A binder for this site on a Knr4/Smi1-like domain-containing protein has two kinds of chemistry to satisfy. The helices present phenylalanines and isoleucines, which favor being covered, but among and beside them sit aspartates and glutamates, which are costly to take out of water without a polar partner. Here a series of nanobody variants is ranked against that mixed surface.

The target: MNKEEIRKNIHELEERLNIIFPQLYIDFLSEINDGDVFEIDNSGVSLYSYSDLEERNRTYQIRDYEPNYFMIGQDGDLGYFINTSNPKDNSIYSNDLGALGSLEMKKESASIFDFIGKTW

The starting nanobody: QVQLQESGGGLVQPGGSLRLSCAASGYPISSFFMNWVRQAPGEGREWVSGIFAVTGTTYYADSVKGRFTIARDNVKNTLYLLMDSLKSDDTAVYYCARLDIRRSERTLSFYWGQGTQVTVSS

Predicted structure:
Amino acid sequence: MNKEEIRKNIHELEERLNIIFPQLYIDFLSEINDGDVFEIDNSGVSLYSYSDLEERNRTYQIRDYEPNYFMIGQDGDLGYFINTSNPKDNSIYSNDLGALGSLEMKKESASIFDFIGKTW
Amino acid sequence: QVQLQESGGGLVQPGGSLRLSCAASGYPISSFFMNWVRQAPGEGREWVSGIFAVTGTTYYADSVKGRFTIARDNVKNTLYLLMDSLKSDDTAVYYCARLDIRRSERTLSFYWGQGTQVTVSS
């Protein structure tokens, strides 16, 4: 799937869910997306492809528990999120998937690229 | 084997300028998402800037936006970081990095250069 097709699919997802992804995240997905989950090398952290985002967020009921965030990956019971209430916030956040709605998000890094760089 | 070799670091005064270079071999840099990452003494790694492969779209960390410019020369297969208005907290080892996707292993990582030291001191 080429980058234009991937970007179109991401925009359709934004419209369907009525959310706005940070542009940096859109470009990241468009550069690396090949339709499957990727593990950050030797870290145990998995990042979802664009095609898995909706199902994963539905499975963990993210829109019910954390309406201002969107889940983009996980390490077991620890979820990783982007902020969808402020598209200029490129930070990556984490929360215990068993405590969604009860604990505040922890800021992990200033961007997806900082996040990837810290985990190897 | 792929190699990334940084150069152009040095000692400069605050407000000064430097141009870092990253010579790549083994692959055309125009085919990959290329980046600069830095690590200050005693600190973790900090992503500084990236340039997307096909579009050439550039991104910058907030800490360097407006002062640094990422560029590439596809003929020389060289990535650049043009640094202006340098501050003491820009002191770090700067690395050229390629986003590496190993599809058979389904893993993401950066492939790093050796680094070049930038020191900003009065």

All the structures and shifts in binding below come from computation, with nothing measured in a lab. Residues are numbered sequentially along each chain, not by an antibody scheme. Each variant is built on, and compared with, the best design so far, called the baseline.

Q: What happens with tyrosine in place of Leu99 and glycine in place of Arg106, both in the binder's CDR3 loop?

A: The variant is a poorer predicted binder. Tyr99 lies against target Ile116, where leucine only grazed target Ile32. Gly106 keeps the backbone hydrogen bond to target Glu39 but gives up the salt bridge to Asp36. Binder Leu108 also loses contact with target Ile32 and Phe38. Either change could be responsible.

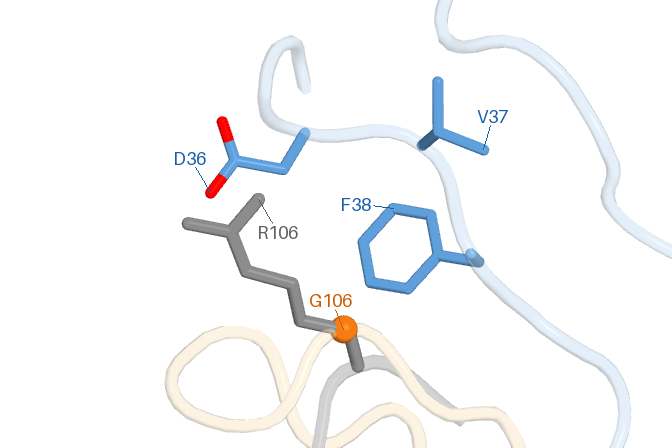
Glycine in place of Arg106, with the old side chain gray, the new residue orange, and target Asp36, Val37 and Phe38 blue. Throughout, dashed lines are the polar contacts of just the one model drawn; some don't hold up in repeat predictions, and the text doesn't count them.

Q: What about tyrosine in place of Phe52 in CDR2, with tryptophan in place of Leu108 in CDR3?

A: The pair is predicted to be tolerated, without a gain, so the baseline stays. Trp108 adds target Phe28 and Leu47 to leucine's contacts. Tyr52 gains a hydrogen bond to target Ser30 but leaves the target's Phe28 and Phe113. The gains and losses may cancel.

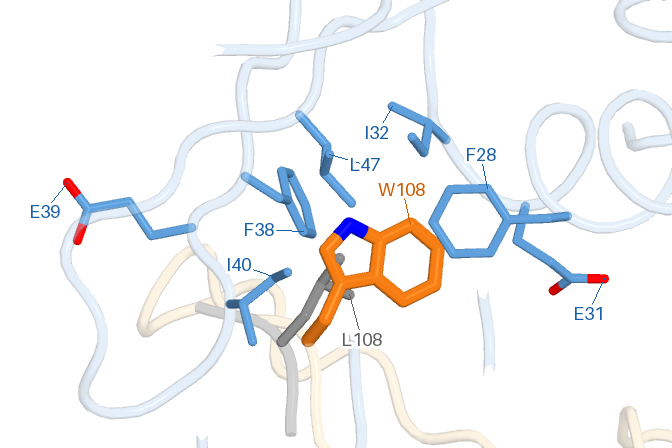
Tryptophan in place of Leu108, with target Phe28, Ile32, Phe38 and Leu47.

Q: How does CDR3 take glutamine in place of Ile101 and phenylalanine in place of Ser109?

A: Predicted binding is about the same. Gln101 covers target Ile32 and Phe38 as isoleucine did. Phe109 stays on target Asp41 and reaches Trp120, but binder Arg45 loses that same tryptophan, so one contact may simply replace another.

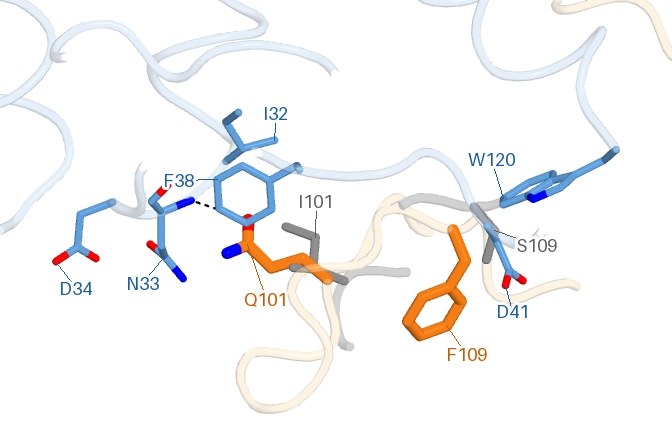
Glutamine in place of Ile101 and phenylalanine in place of Ser109, with target Ile32, Phe38, Asp41 and Trp120.

Q: What does alanine in place of Phe33 do in CDR1?

A: It makes a far better predicted binder, which becomes the baseline. Alanine still touches target Phe113, and binder Asn35 now joins it there. Binder Trp47 reaches target Ser111, and the backbone of binder Ala53 forms a hydrogen bond with target Glu31. The large ring probably held its neighbors away from the surface, whereas a methyl group lets them settle in.

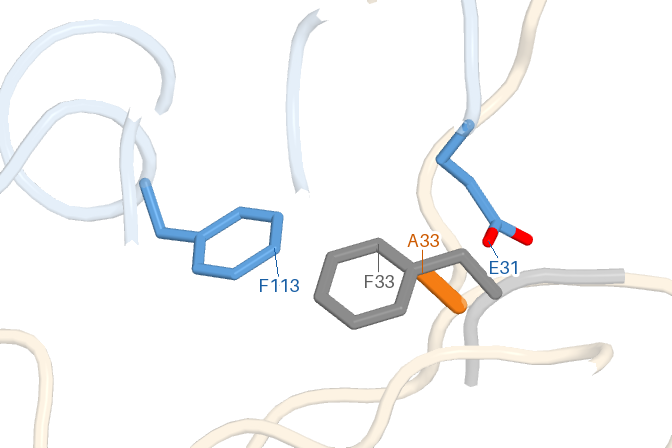
Alanine in place of Phe33, with target Glu31 and Phe113.

Q: With Ala33 carried forward, what comes of phenylalanine in place of Arg106 and leucine in place of Ser109?

A: They are expected neither to help nor to hurt. Phe106 loses arginine's salt bridge, which in this baseline goes to target Asp34, but keeps the backbone bond to target Glu39. Leu109 rests more fully on target Asp41 than serine did. The charge at binder position 106 appears dispensable here.

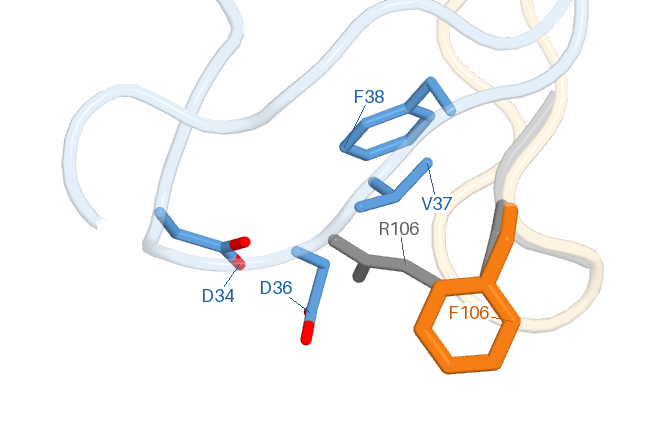
Phenylalanine in place of Arg106, with target Asp34, Asp36 and Phe38.

Q: And phenylalanine in place of Leu108?

A: By the model, this variant is less likely to bind. The ring keeps target Phe38 and adds hydrophobic neighbors including Phe28, Ile32 and Ile116. Meanwhile binder Ala53 loses its bond to target Glu31, and binder Arg103 its bonds to target Ile32 and Asp34. Fitting this ring may displace polar contacts, though size alone is a doubtful explanation, since tryptophan was tolerated in an earlier pair.

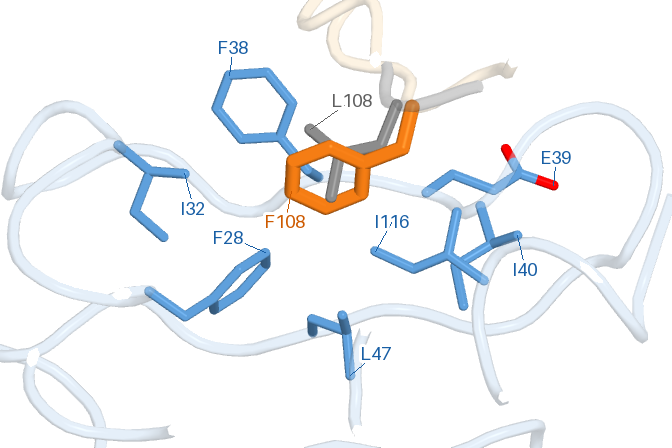
Phenylalanine in place of Leu108, with target Phe28, Ile32, Phe38 and Ile116.

Q: How does arginine in place of Ser109 fare?

A: It is expected to hurt. Arginine forms a salt bridge with target Asp41, which serine only brushed, but binder Ala33, Ala53 and Arg103 lose their respective links to target Phe113, Glu31 and Asp34. The new charge pair apparently does not repay the disturbance.

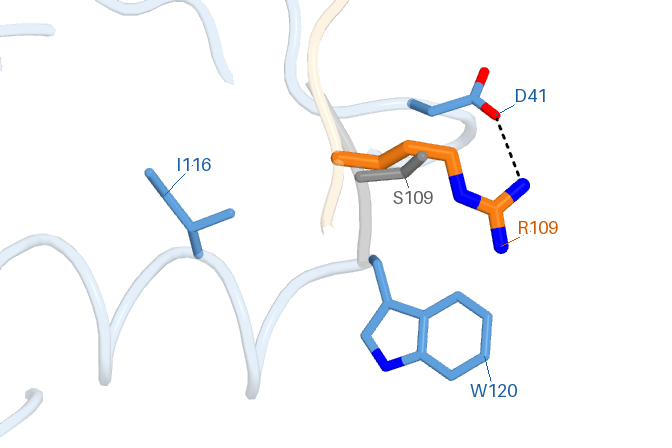
Arginine in place of Ser109, with target Asp41, Ile116 and Trp120.

Q: What is the effect of tyrosine in place of Arg103 in CDR3?

A: The change is predicted to be tolerated, and the baseline stands. Arginine's salt bridge to target Asp34 and bond to the Ile32 backbone give way to a hydrogen bond with target Asn33 and packing against Asp34 and Phe38. A ring with a hydroxyl seems to compensate, even as binder Ala33 and Phe52 shed contacts.

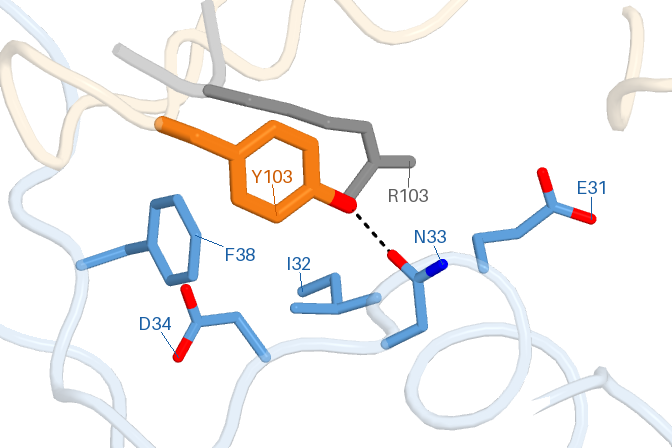
Tyrosine in place of Arg103, with target Ile32, Asn33, Asp34 and Phe38.

Q: What follows from arginine in place of Val54 in CDR2 and lysine in place of Leu108?

A: The variant is far less likely to bind, by the model, which finds no reliable way to seat it. In the baseline, Val54 touches target Lys3 and Leu108 touches target Phe38. Repulsion at the first position and a buried charge at the second are both plausible, but cannot be told apart.

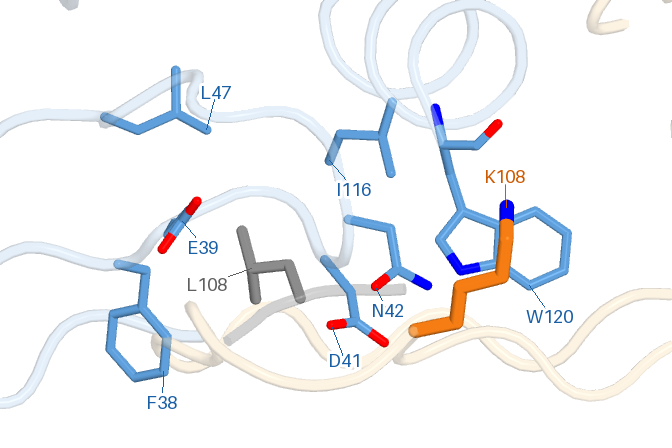
Lysine in place of Leu108, laid onto the baseline's pose, with target Phe38, Asp41, Leu47 and Ile116.

Q: What if tyrosine in place of Leu99 comes with asparagine in place of Arg106?

A: The combination is predicted to be severely damaging. Tyr99 meets target Phe113 instead of Ile116, while binder Ala33 and Asn35 both lose that phenylalanine. Asn106 keeps the backbone bond to target Glu39 but lacks the salt bridge to Asp34. Tyrosine may crowd CDR1 aside, although its effect is not isolated.

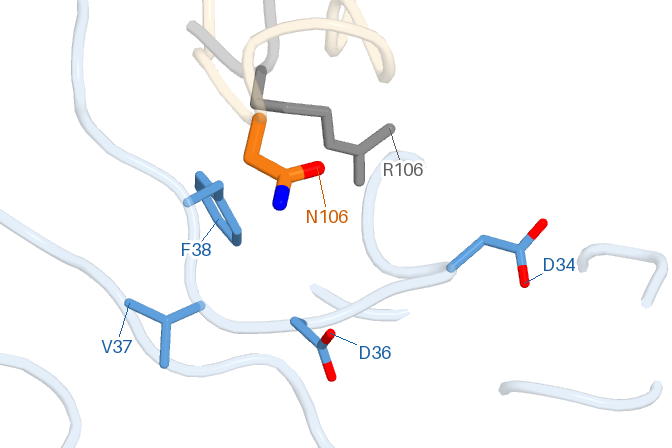
Asparagine in place of Arg106, with target Asp34, Asp36 and Phe38.

Q: How about lysine in place of Arg106 and isoleucine in place of Phe110, both in CDR3?

A: Predicted binding holds level. Lys106 forms salt bridges with target Asp34 and Asp36. Ile110 keeps target Ile116 and trades Phe113 and Gly117 for Trp120. Each change preserves its position's general chemistry, which may be enough.

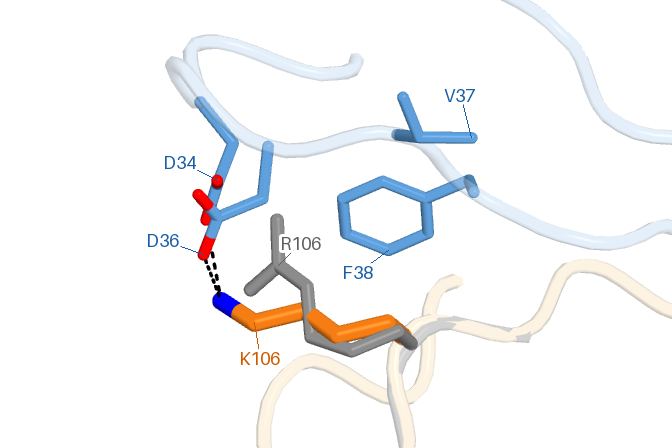
Lysine in place of Arg106, with target Asp34, Asp36 and Phe38.

Q: Does tryptophan in place of Thr107 in CDR3 make a difference?

A: It gives a poorer predicted binder. Like threonine, the much larger ring rests on target Asp41, and it finds no new partner. Binder Ala33, Ala53 and Ile101 lose contacts with target Phe113, Glu31 and Ile32, suggesting that the bulk shifts the fit.

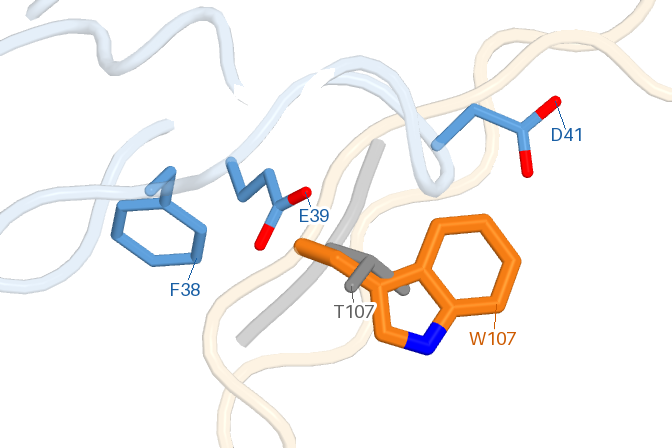
Tryptophan in place of Thr107, with target Phe38, Glu39 and Asp41.

Q: What of isoleucine in place of Thr57 in CDR2, together with valine in place of Thr107?

A: This variant is about as likely to bind as the baseline, by the model. Binder position 57 still only skims target Asp27. Valine, close to threonine in shape, keeps the contact with target Asp41. Neither hydroxyl seems essential.

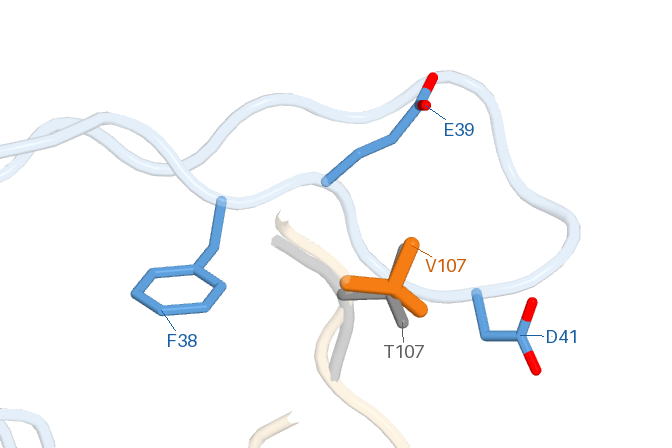
Valine in place of Thr107, with target Phe38, Glu39 and Asp41.

Q: What does phenylalanine in place of Ser109 do by itself?

A: It is predicted to be damaging. The ring lies more fully on target Asp41, but binder Ala33 and Asn35 come away from target Phe113. The same change was tolerated alongside Gln101 in the starting design, so its effect seems to depend on the surrounding sequence.

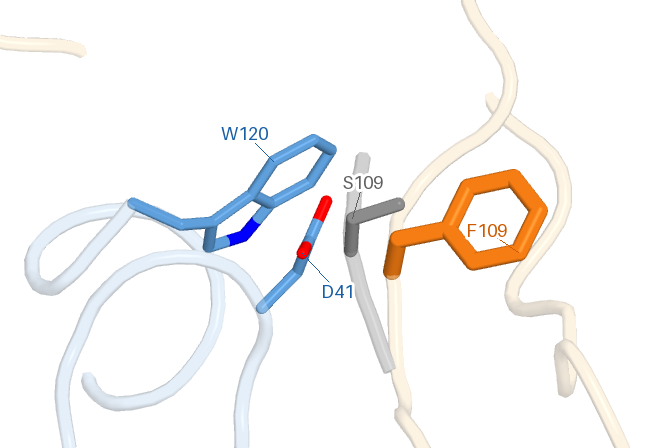
Phenylalanine in place of Ser109, with target Asp41 and Trp120.

Q: Where does isoleucine in place of Val54 leave the design?

A: It is predicted to be neutral. Isoleucine keeps target Lys3 and adds packing and a backbone hydrogen bond with target Glu31. The contacts do not explain why these additions bring no gain.

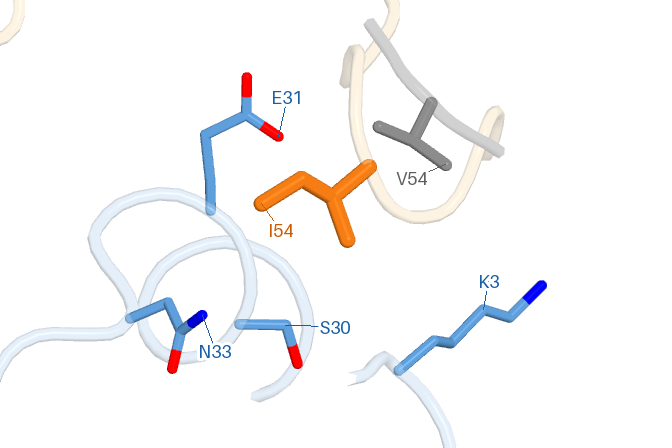
Isoleucine in place of Val54, with target Lys3, Ser30 and Glu31.

Q: How does tyrosine in place of Leu99 combine with glycine in place of Thr107?

A: Together they are expected to hurt badly, and the model cannot place the nanobody on the target with confidence. In the baseline, Leu99 lies against target Ile116 and Thr107 against target Asp41. Tyrosine may be too bulky for the space, and glycine may loosen the stretch of CDR3 that pairs with the target's backbone. Every variant with Tyr99 has ranked below its baseline, which casts suspicion on the ring, but each has carried a second change.

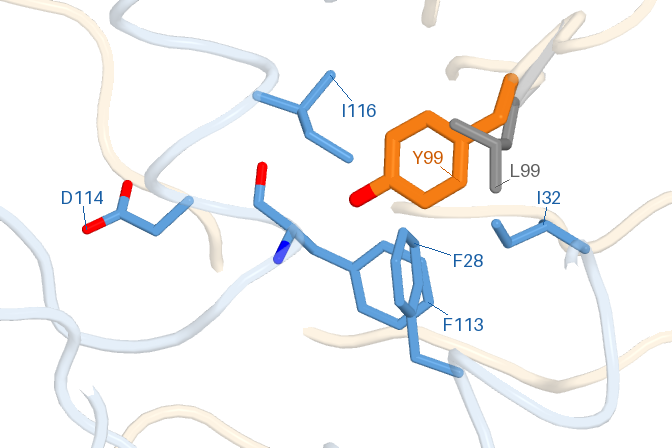
Tyrosine in place of Leu99, laid onto the baseline's pose, with target Phe28, Ile32, Phe113 and Ile116.

Q: What happens with tyrosine in place of Phe32 in CDR1 and glycine in place of Thr57?

A: The pair is predicted to be advantageous, and both changes enter the baseline. Tyr32 lightly brushes target Glu31, where phenylalanine had no steady contact, and Gly57 remains at the fringe of target Asp27. Nearby, binder Thr55 gains a hydrogen bond to that aspartate. Glycine may let CDR2 adjust, but neither change can be credited alone.

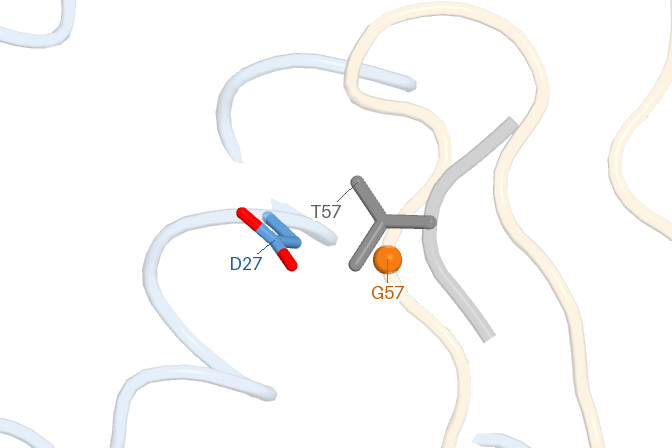
Glycine in place of Thr57, with target Asp27.

Q: On this baseline, what does histidine in place of Leu108 do?

A: It yields a far poorer predicted binder, with no dependable model of the complex. Leucine here sits among target Phe28, Ile32, Phe38 and Ile116, while its backbone forms hydrogen bonds with the backbone of target Glu39 and Asp41. Histidine's polar ring would probably have to give up water without finding a partner in that oily pocket. The earlier variant with lysine here fits the same reading, as do the milder outcomes with phenylalanine and tryptophan.

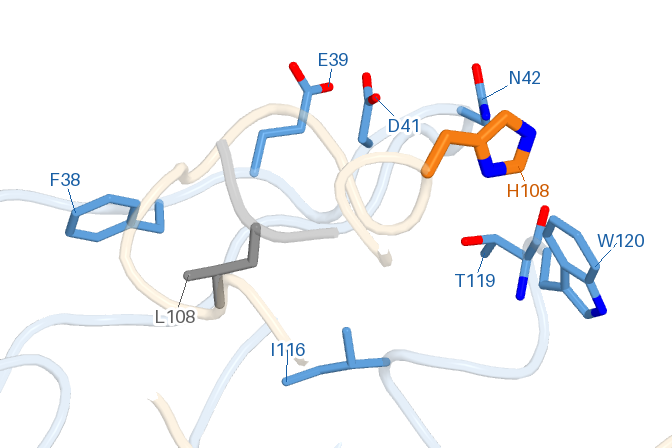
Histidine in place of Leu108, laid onto the baseline's pose, with target Phe38, Glu39, Asp41 and Ile116.

The best design overall has tyrosine in place of Phe32, alanine in place of Phe33 and glycine in place of Thr57. It is a far better predicted binder than the starting nanobody, and its interface is modelled with confidence.

Its sequence: QVQLQESGGGLVQPGGSLRLSCAASGYPISSYAMNWVRQAPGEGREWVSGIFAVTGGTYYADSVKGRFTIARDNVKNTLYLLMDSLKSDDTAVYYCARLDIRRSERTLSFYWGQGTQVTVSS

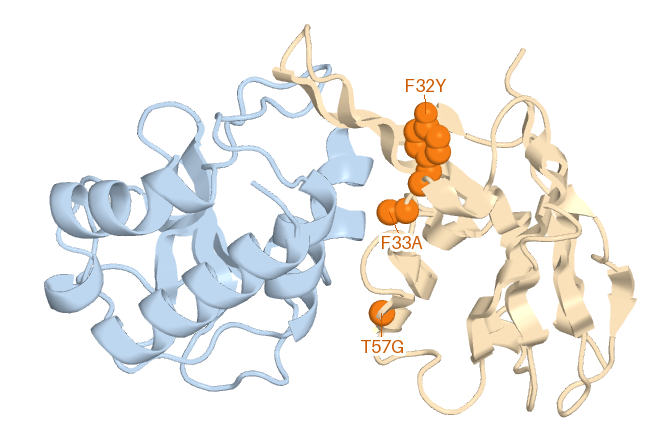
The whole final complex, with the target pale blue, the binder pale orange, and the changes at binder positions 32, 33 and 57 as orange spheres.

The predictions favor a binder that covers this target's hydrophobic face without crowding it. The clearest preference is for a small side chain at binder position 33, opposite target Phe113, flanked by the binder's Asn35, Trp47 and Phe52. Leucine suits binder position 108, in the pocket lined by target Phe28, Ile32, Phe38 and Ile116. Binder Leu99 and a hydrophobic residue at 110 also cover Ile116, while framework Arg45 and Trp112 rest on target Trp120.

Around that core, the favored design gives the target's acids polar partners. Binder Thr55 and Tyr59 bond to target Asp27, the backbones of CDR1 and CDR2 to Glu31, and the backbone of binder residues 106 and 108 to that of target Glu39 and Asp41. Binder arginines at 102, 103 and 106 pair with the loop's aspartates, although variants with tyrosine at 103, or lysine or phenylalanine at 106, hold level. Binder Tyr32 and Gly57 are favored as a pair.

The predictions argue against a polar or charged side chain at binder position 108, phenylalanine at 33 or 108, tryptophan at 107 and probably tyrosine at 99. Once Ala33 is present, they also disfavor arginine or phenylalanine at 109. Several of these add contacts locally while others disappear elsewhere, so a change is best judged by the fit of the whole interface.